# Reading a Nanobody's Interface, One Swap at a Time

What does the binder see when it meets this target? It sees a patch of mixed character. Strands offer the greasy L75, A77 and F100 beside the polar T98 and the positively charged R22. A loop adds N80, N81 and Q82, a helix presents Q24 and the negatively charged D27, and the tail from P101 to G105 lies along one edge.

The target is the molybdopterin synthase sulfur carrier subunit from a Verrucomicrobiales bacterium, a small protein that carries sulfur for molybdenum cofactor synthesis. The binder is a nanobody, numbered sequentially along its chain. Every structure and every verdict on binding here is computed; nothing has been measured.

Target: MNNIIKQRKRKFPSVNIKIYYRGQLADLINSTTEEITIDSPISLIDLLNNLAKKKDATVNDFIFDENNNLRKSLLIAVDNNQVIDLSAMTIDRDCEITLFPPIAGG

Starting nanobody: QVQLQESGGGLVQPGGSLRLSCAASGSTFGISVMGWYRQVPGKERELVATIFSDGDTIFADSARGRFTISRGNAKNTVYLQMNNLKPEDTAVYYCWSVTRRRIDPETWGQGTQVTVSS

Folding the sequences together gives this model.
């Protein structure tokens, strides 16, 4: 009994994530940063899904296409390194995430 | 409006270094992002490095630790220092910039060839 409770409490400390919004995202959100705390490991794509659910449709459209796939034009970085395969990236420690939708053709 | 002029490409041996330069001219007020992409024939352009007006940077994993990027804000010039070059770095390198204004499109340079060959 006590061993099970002890292991669950040691399994994952709270993790602080700072989101940087660049380009048009900063303007649409009217903020350059957001801070998030998670209590369990989460894939980067699940994190972005949760983030987008709390935003209006215009912001969501910069992150996901009409089929709910991530836009290939969205630049996503963790600790200043670009991430391409978001489902393979797990967030389990403090980090900074940058979201930048490059403006293509006016 | 904005024109980008690249320089510094060329042929180098593996392990060598090159420094690419990109100078922005024309209506350069409001340039908020400058950077470099590269393209291998038959593949999509991929990020190399980006620098924001506040000095923050983003690197592709393949460039991390070997390349540095810097920006002379007064001149609207960006530099890409490439060290320990490898044959897989062979590509056409494009300078790229974006302004914060909604009606201004992103701007690309004409590209400069970097060839790393023994």
């Amino acid at each position: 009994m006590n061993n099970i409770i002890k292991q669950r409490k040691r399994k994952f400390p709270s993790v602080n994530i700072k989101i940087y919004y660049r380009g048009q995202l900063a303007d649409l959100i009217n903020s350059t940063t957001e801070e998030i705390t998670i209590d369990s490991p989460i894939s980067l794509i699940d994190l972005l899904n949760n983030l987008a659910k709390k935003k209006d449709a215009t912001v969501n459209d910069f992150i996901f296409d009409e089929n709910n796939n991530l836009r290939k034009s969205l630049l996503i970085a963790v600790d200043n390194n670009q991430v391409i395969d978001l489902s393979a990236m797990t967030i389990d420690r403090d980090c900074e995430i940058t979201l930048f939708p490059p403006i293509a053709g006016g | 409006q904005v024109q980008l002029q690249e320089s510094g490409g060329g042929l180098v041996q593996p392990g060598g270094s090159l420094r690419l330069s990109c100078a922005a001219s024309g209506s350069t007020f409001g340039i908020s992002v400058m950077g470099w992409y590269r393209q291998v024939p038959g593949k999509e352009r991929e990020l190399v490095a980006t620098i924001f007006s506040d000095g923050d940077t983003i690197f592709a994993d393949s460039a991390r630790g070997r390349f540095t990027i810097s920006r002379g804000n007064a001149k609207n010039t960006v530099y890409l220092q490439m060290n320990n070059l490898k044959p897989e770095d062979t590509a056409v390198y494009y300078c790229w910039s974006v302004t914060r204004r909604r009606i201004d499109p992103e701007t690309w340079g004409q590209g400069t060839q970097v060839t790393v060959s023994s």

In the starting model, three CDR2 residues cluster near R22: F52 packs on it, and D54 and D56 form salt bridges with it. I58 covers L75, A77 and T98. From CDR3, W96 packs on F100 and P102, and R100 pairs with D27. Each trial below alters the baseline, the best design so far.

## 1. T57N

What happens when a CDR2 threonine becomes asparagine? In the baseline, the backbone of T57 hydrogen-bonds to the target's N80.

Result: T57N is a far poorer predicted binder, and the baseline stays. The model settles on no reliable pose, so there are no new contacts to read. Since the old bond runs through the backbone, the contacts don't explain the drop.

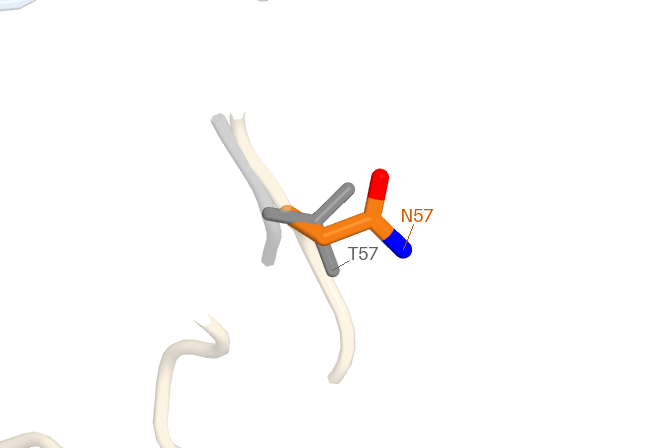
T57N laid onto the earlier design's pose, old side chain gray and new one orange; target residues would be blue, but none is close enough to be drawn. Throughout, dashed lines are the polar contacts of just the one model drawn; the text goes by what most predictions agree on, which may be fewer bonds.

## 2. F52L and R102G

Can leucine stand in for phenylalanine in CDR2 while a CDR3 arginine shrinks to glycine? F52 packs on the target's R22 and F100; R102 only grazes Q24.

Result: The pair is predicted to weaken binding greatly, so the baseline is unchanged. No dependable pose emerges. Losing the aromatic ring at 52 may matter, but the trial can't separate the two swaps.

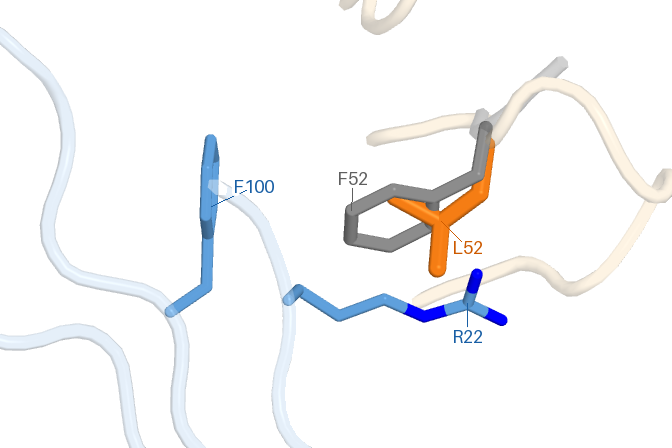
F52L laid onto the earlier design's pose, with the target's R22 and F100.

## 3. F52M

What if position 52 changes alone, to methionine? The residue at stake is again F52, against the target's R22 and F100.

Result: F52M is a much poorer predicted binder; the baseline holds. The model can't place it with confidence. This time the effect belongs to position 52 alone, and a likely reason is that methionine is greasy but has no aromatic ring.

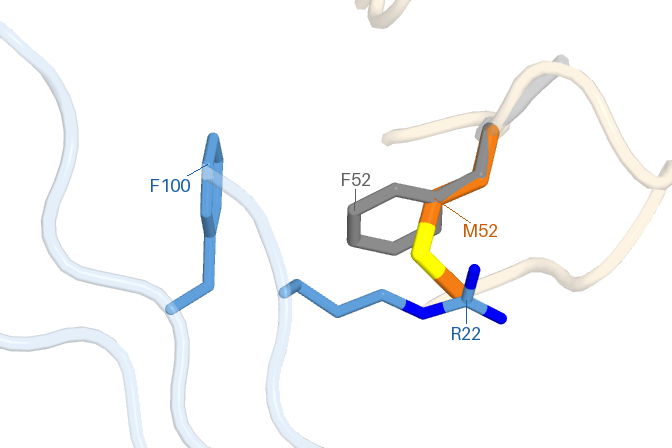
F52M laid onto the earlier design's pose, with the target's R22 and F100.

## 4. R102E and P105L

How does CDR3 respond to a reversed charge at 102 and leucine in place of proline at 105? R102 has a slight contact with the target's Q24, and P105 has no steady one.

Result: The pair is a poorer predicted binder, and the baseline remains. Again the pose is uncertain. A negative charge may sit badly near the target's D27, though P105L could also contribute.

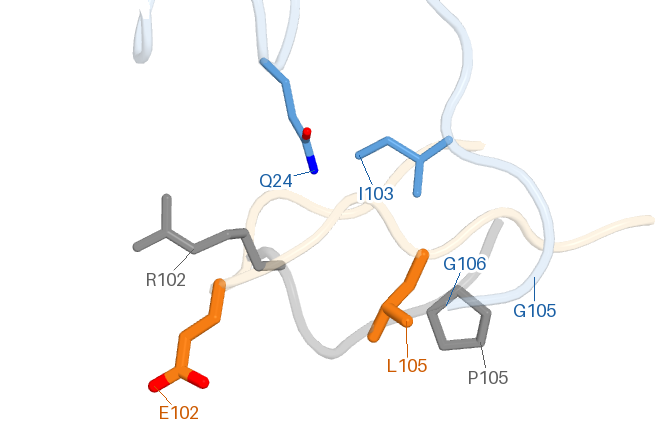
R102E and P105L laid onto the earlier design's pose, with the target's Q24, I103, G105 and G106.

## 5. D56Q

Is a charge needed at position 56? D56, in CDR2, forms a salt bridge with the target's R22 and hydrogen-bonds to N80. Glutamine is polar but neutral.

Result: D56Q is predicted to strengthen binding and becomes the baseline. Q56 hydrogen-bonds to R22, N80 and T98, and packs on R22. I58 gains N80, while L47 loses L75, E106 loses A104, and T57 loses its backbone bond to N80. Probably a neutral polar side chain suits this mixed group of partners.

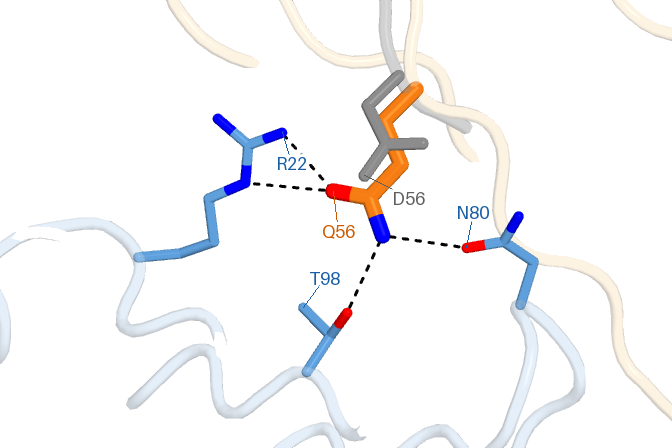
D56Q, with the target's R22, N80 and T98.

## 6. V33A and T57P

What do a smaller CDR1 residue and a CDR2 proline do together? V33 packs on the target's F100, and T57 now makes only slight contact with N80.

Result: The pair is a better predicted binder and becomes the baseline. A33 still packs on F100, P57 still brushes N80, and F52 gains T98. The smaller alanine may let neighbors settle closer, but neither swap can claim the gain.

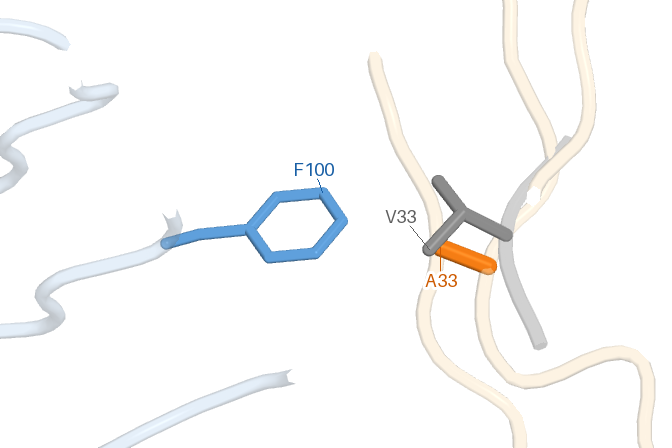
V33A, with the target's F100.

## 7. F59D and I103V

Can position 59 carry a negative charge, with a trimmed side chain at the binder's I103? F59 bonds backbone to backbone with the target's N80 and Q82; the binder's I103 has no steady target contact.

Result: The pair is predicted to diminish binding sharply, and the baseline stays. No trustworthy pose comes back. Because F59's listed bonds are made by its backbone, the contacts don't say why.

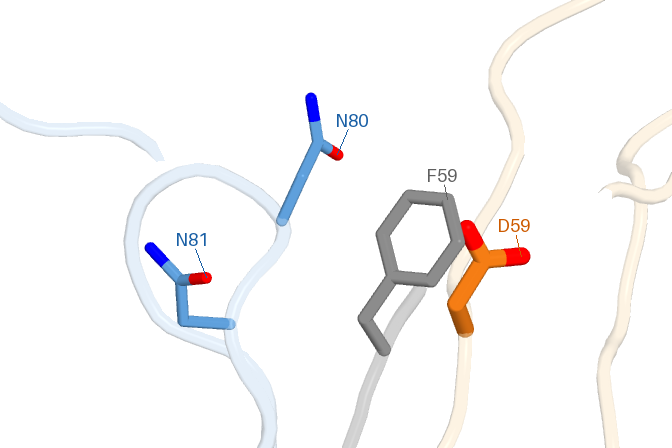
F59D, with the target's N80 and N81.

## 8. F52K and I103L

What if F52 becomes a lysine, while the binder's I103 becomes leucine? F52 now packs on the target's R22, T98 and F100; I103 still has no steady partner there.

Result: This is a far poorer predicted binder, so the baseline is kept. The pose is unresolved. Lysine may be repelled by R22, since both are positively charged, though the second swap is not ruled out.

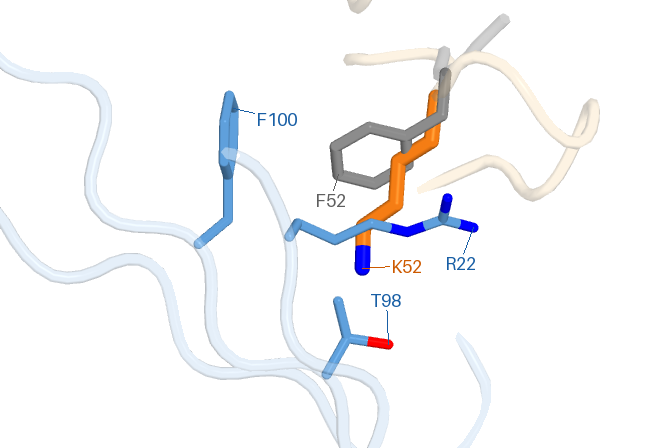
F52K laid onto the earlier design's pose, with the target's R22, T98 and F100.

## 9. F52L and V98E

Does leucine at 52 fare differently in this baseline, alongside a glutamate at 98? F52 packs on the target's R22, T98 and F100, and V98, in CDR3, also packs on F100.

Result: The pair is predicted to weaken binding by a large margin, and the baseline stands. The model offers no firm placement. Both swaps remove greasy contact near F100, and a charged glutamate seems ill suited there, but their shares can't be told apart.

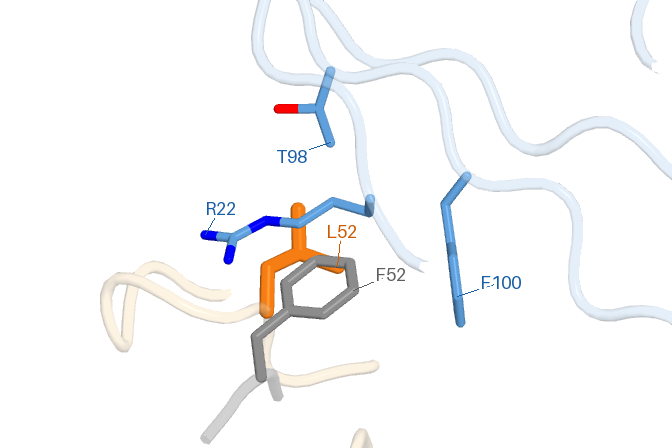
F52L laid onto the earlier design's pose, with the target's R22, T98 and F100.

## 10. F59L and E106D

What follows from leucine at 59 and a shorter acid at 106? F59 keeps its backbone bonds with the target's N80 and Q82, while E106 lightly touches I103 and A104.

Result: The pair is a much poorer predicted binder; the baseline is retained. Its pose is not dependable, and nothing in the earlier contacts accounts for so large a drop.

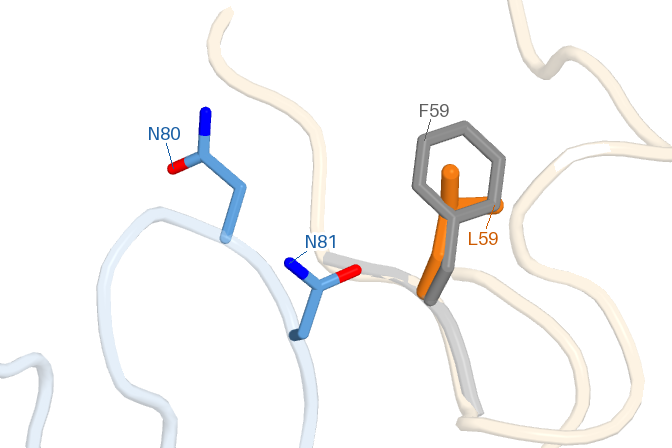
F59L laid onto the earlier design's pose, with the target's N80 and N81.

## 11. F52S and Q56Y

Can CDR2 trade a large side chain for a small one at 52, and glutamine for tyrosine at 56? F52 packs on the target's R22, T98 and F100; Q56 hydrogen-bonds to R22, N80 and T98.

Result: Binding is predicted to fall steeply, and the baseline stays. No clear pose survives. Serine is probably too small to cover what F52 covered, though Q56Y may share the blame.

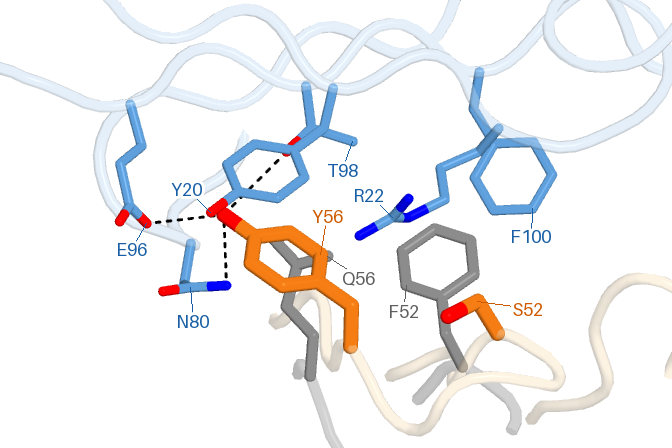
Q56Y and F52S, with the target's Y20, R22, N80, E96, T98 and F100.

## 12. R100K and R102L

Will lysine do the work of arginine at 100, with leucine at 102? R100 forms a salt bridge with the target's D27, and R102 has no steady contact.

Result: The pair is a far poorer predicted binder, leaving the baseline as it was. K100 only grazes D27, while L102 packs on Q24 and D27. The weakened charge pairing is a plausible cause, but greasy leucine beside polar residues is another.

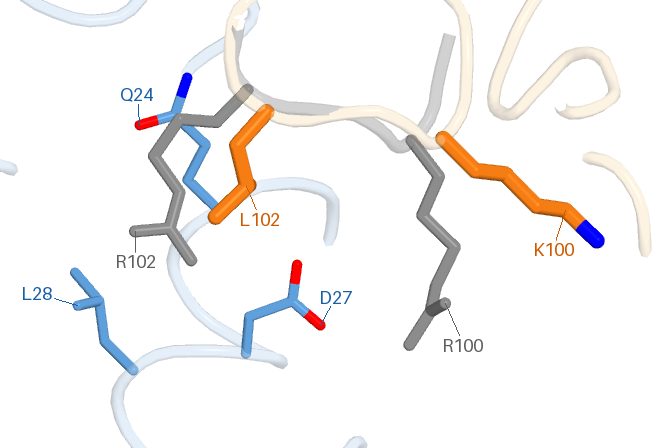
R102L and R100K, with the target's Q24, D27 and L28.

## 13. F29S and V98Y

What does a tyrosine do at 98, with serine replacing phenylalanine at 29? V98 packs on the target's F100; F29, in CDR1, has no steady target contact.

Result: The pair is predicted to boost binding and becomes the baseline. Y98 packs on G23, F100 and P102, S29 still touches nothing steadily, and R64 loses its hydrogen bond to N81. Tyrosine's larger aromatic surface likely helps, though F29S could contribute too.

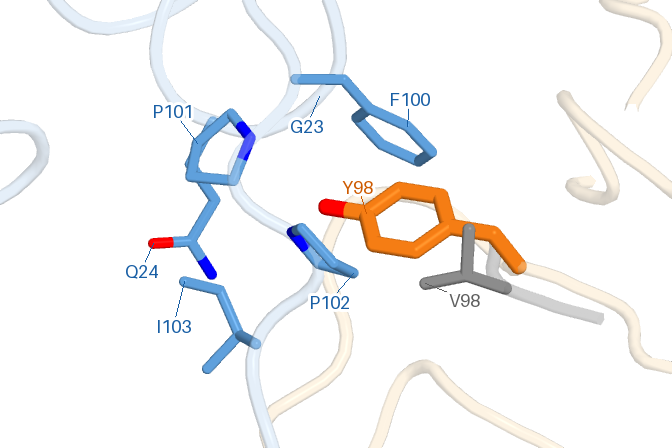
V98Y, with the target's G23, Q24, F100, P101, P102 and I103.

## 14. T50I and F59S

What if 50 turns greasy and 59 turns small and polar? T50 lightly touches the target's L75, and F59 bonds through its backbone with N80 and Q82.

Result: Predicted binding is about the same, and the baseline is kept. I50 packs on F100 and S59 keeps both backbone bonds, but A33 loses F100 and F52 loses T98. Gains and losses may roughly cancel.

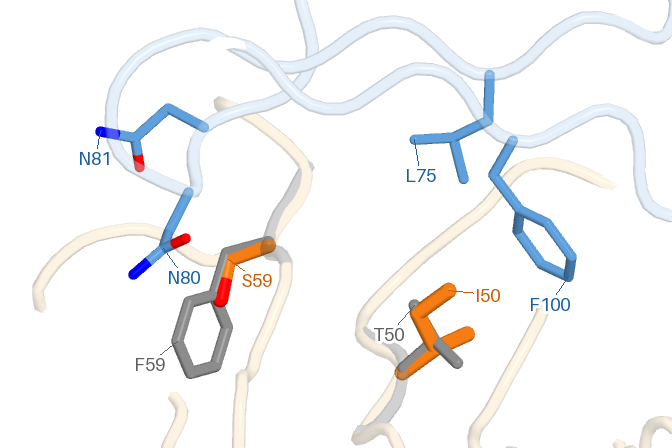
F59S and T50I, with the target's L75, N80, N81 and F100.

## 15. P57S and I58L

Does the shape of a greasy side chain matter at 58, with serine at 57? I58 packs on the target's L75, A77, N80, Q82 and T98; P57 only brushes N80.

Result: The pair is a poorer predicted binder, so the baseline remains. L58 keeps A77, N80 and T98 but loses L75 and Q82, S57 still brushes N80, and F52 loses T98. Leucine's different shape may fit less well, though P57S is not excluded.

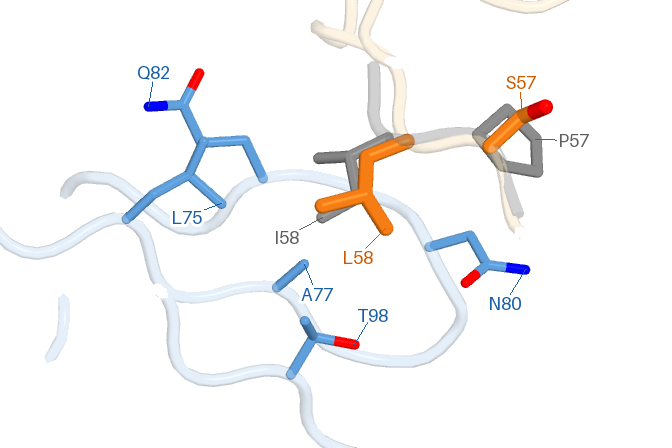
I58L and P57S, with the target's L75, A77, N80, Q82 and T98.

## 16. T50W and F52Y

Can CDR2 take a tryptophan at 50 and a tyrosine at 52? T50 lightly touches the target's L75, and F52 packs on R22, T98 and F100.

Result: The pair is predicted to weaken binding greatly, and the baseline holds. W50 packs on L75 and F100, but Y52 keeps only R22 and F100, and L47 loses L75. The bulky tryptophan may crowd its neighbors; the trial doesn't isolate it.

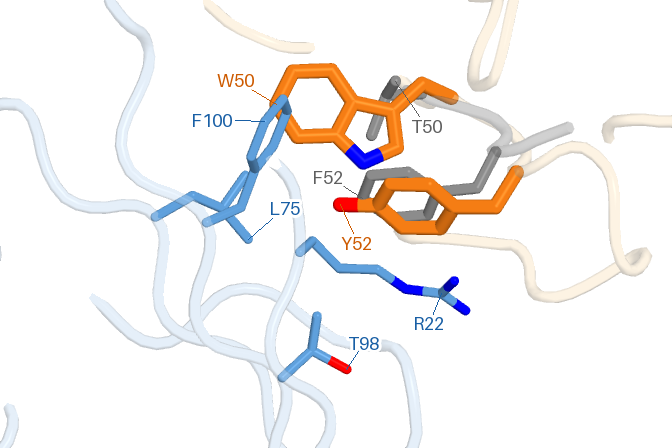
F52Y and T50W, with the target's R22, L75, T98 and F100.

## 17. I58R

What if I58 alone becomes arginine? It packs on the target's L75, A77, N80, Q82 and T98.

Result: I58R is a far poorer predicted binder, and the baseline stays. The model finds no convincing pose. Here the cause is the single swap, probably because a charged side chain is a poor match for greasy L75 and A77.

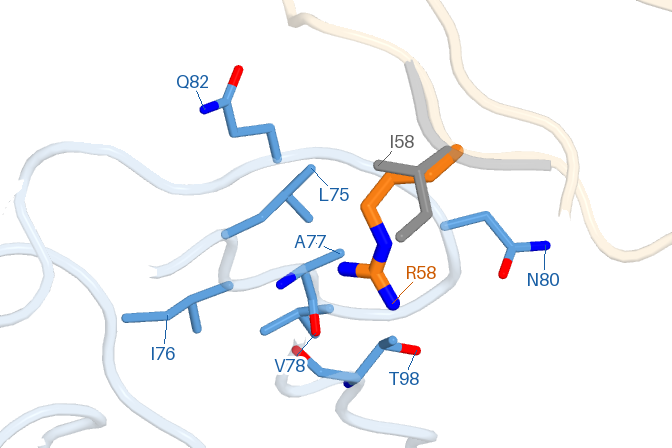
I58R laid onto the earlier design's pose, with the target's L75, I76, A77, V78, N80, Q82 and T98.

## 18. F52Y and Q56L

What if tyrosine takes 52 while 56 turns greasy? F52 packs on the target's R22, T98 and F100, and Q56 hydrogen-bonds to R22, N80 and T98.

Result: The pair is a much poorer predicted binder, and the baseline is unchanged. Y52 loses T98, and L56 packs on Y20 instead of making Q56's hydrogen bonds. P57 gains a backbone bond to N80, but A33 loses F100 and I58 loses L75. Leucine can't replace the side-chain hydrogen bonds, a likely part of the cost.

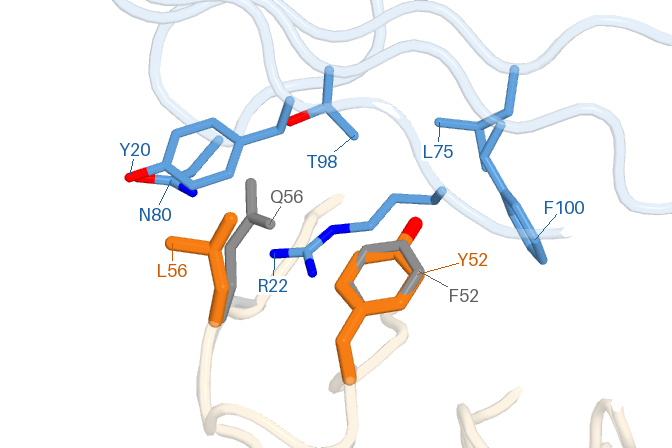
F52Y and Q56L, with the target's Y20, R22, L75, N80, T98 and F100.

## The best design

The best design is the baseline set in trial 13. It carries F29S, V33A, D56Q, T57P and V98Y, and is a far better predicted binder than the start.

Final nanobody: QVQLQESGGGLVQPGGSLRLSCAASGSTSGISAMGWYRQVPGKERELVATIFSDGQPIFADSARGRFTISRGNAKNTVYLQMNNLKPEDTAVYYCWSYTRRRIDPETWGQGTQVTVSS

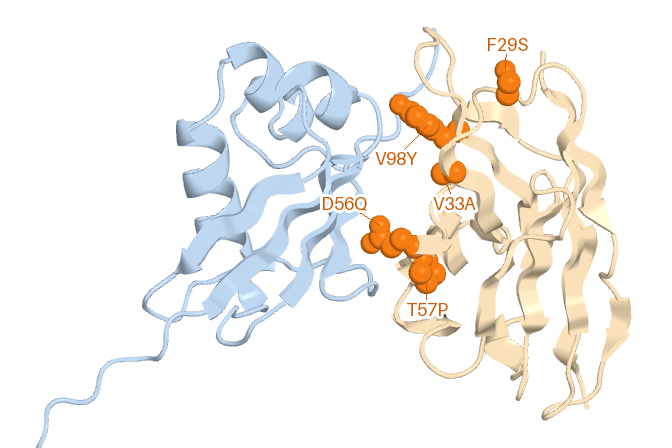
The whole final complex, target pale blue and binder pale orange, with the side chains that differ from the start as orange spheres.

## What this target wants from a binder

The predictions favor an aromatic cluster around the target's F100. F52 is the firmest position: every trial that changes it is much poorer, and F52M shows this alone. Even tyrosine fails there, though only in company with other swaps. W96 packs on F100 throughout, and a large aromatic at 98 looks favorable, with F29S sharing that trial.

Near R22, N80 and T98, a neutral polar side chain is favored at 56: D56Q gains by itself, while tyrosine and leucine fail in pairs. D54 supplies the negative charge for R22.

Position 58 wants a greasy side chain, best as isoleucine so far. Arginine is clearly disfavored, and leucine doubtful. At 59, the backbone bonds to N80 and Q82 persist with serine, yet the aspartate and leucine pairs do badly, for reasons that stay open.

D27 favors a CDR3 arginine: R100 in the starting model, R101 in the final one. Avoid asparagine at 57, and treat proline there and alanine at 33 as a promising pair whose separate effects are unknown.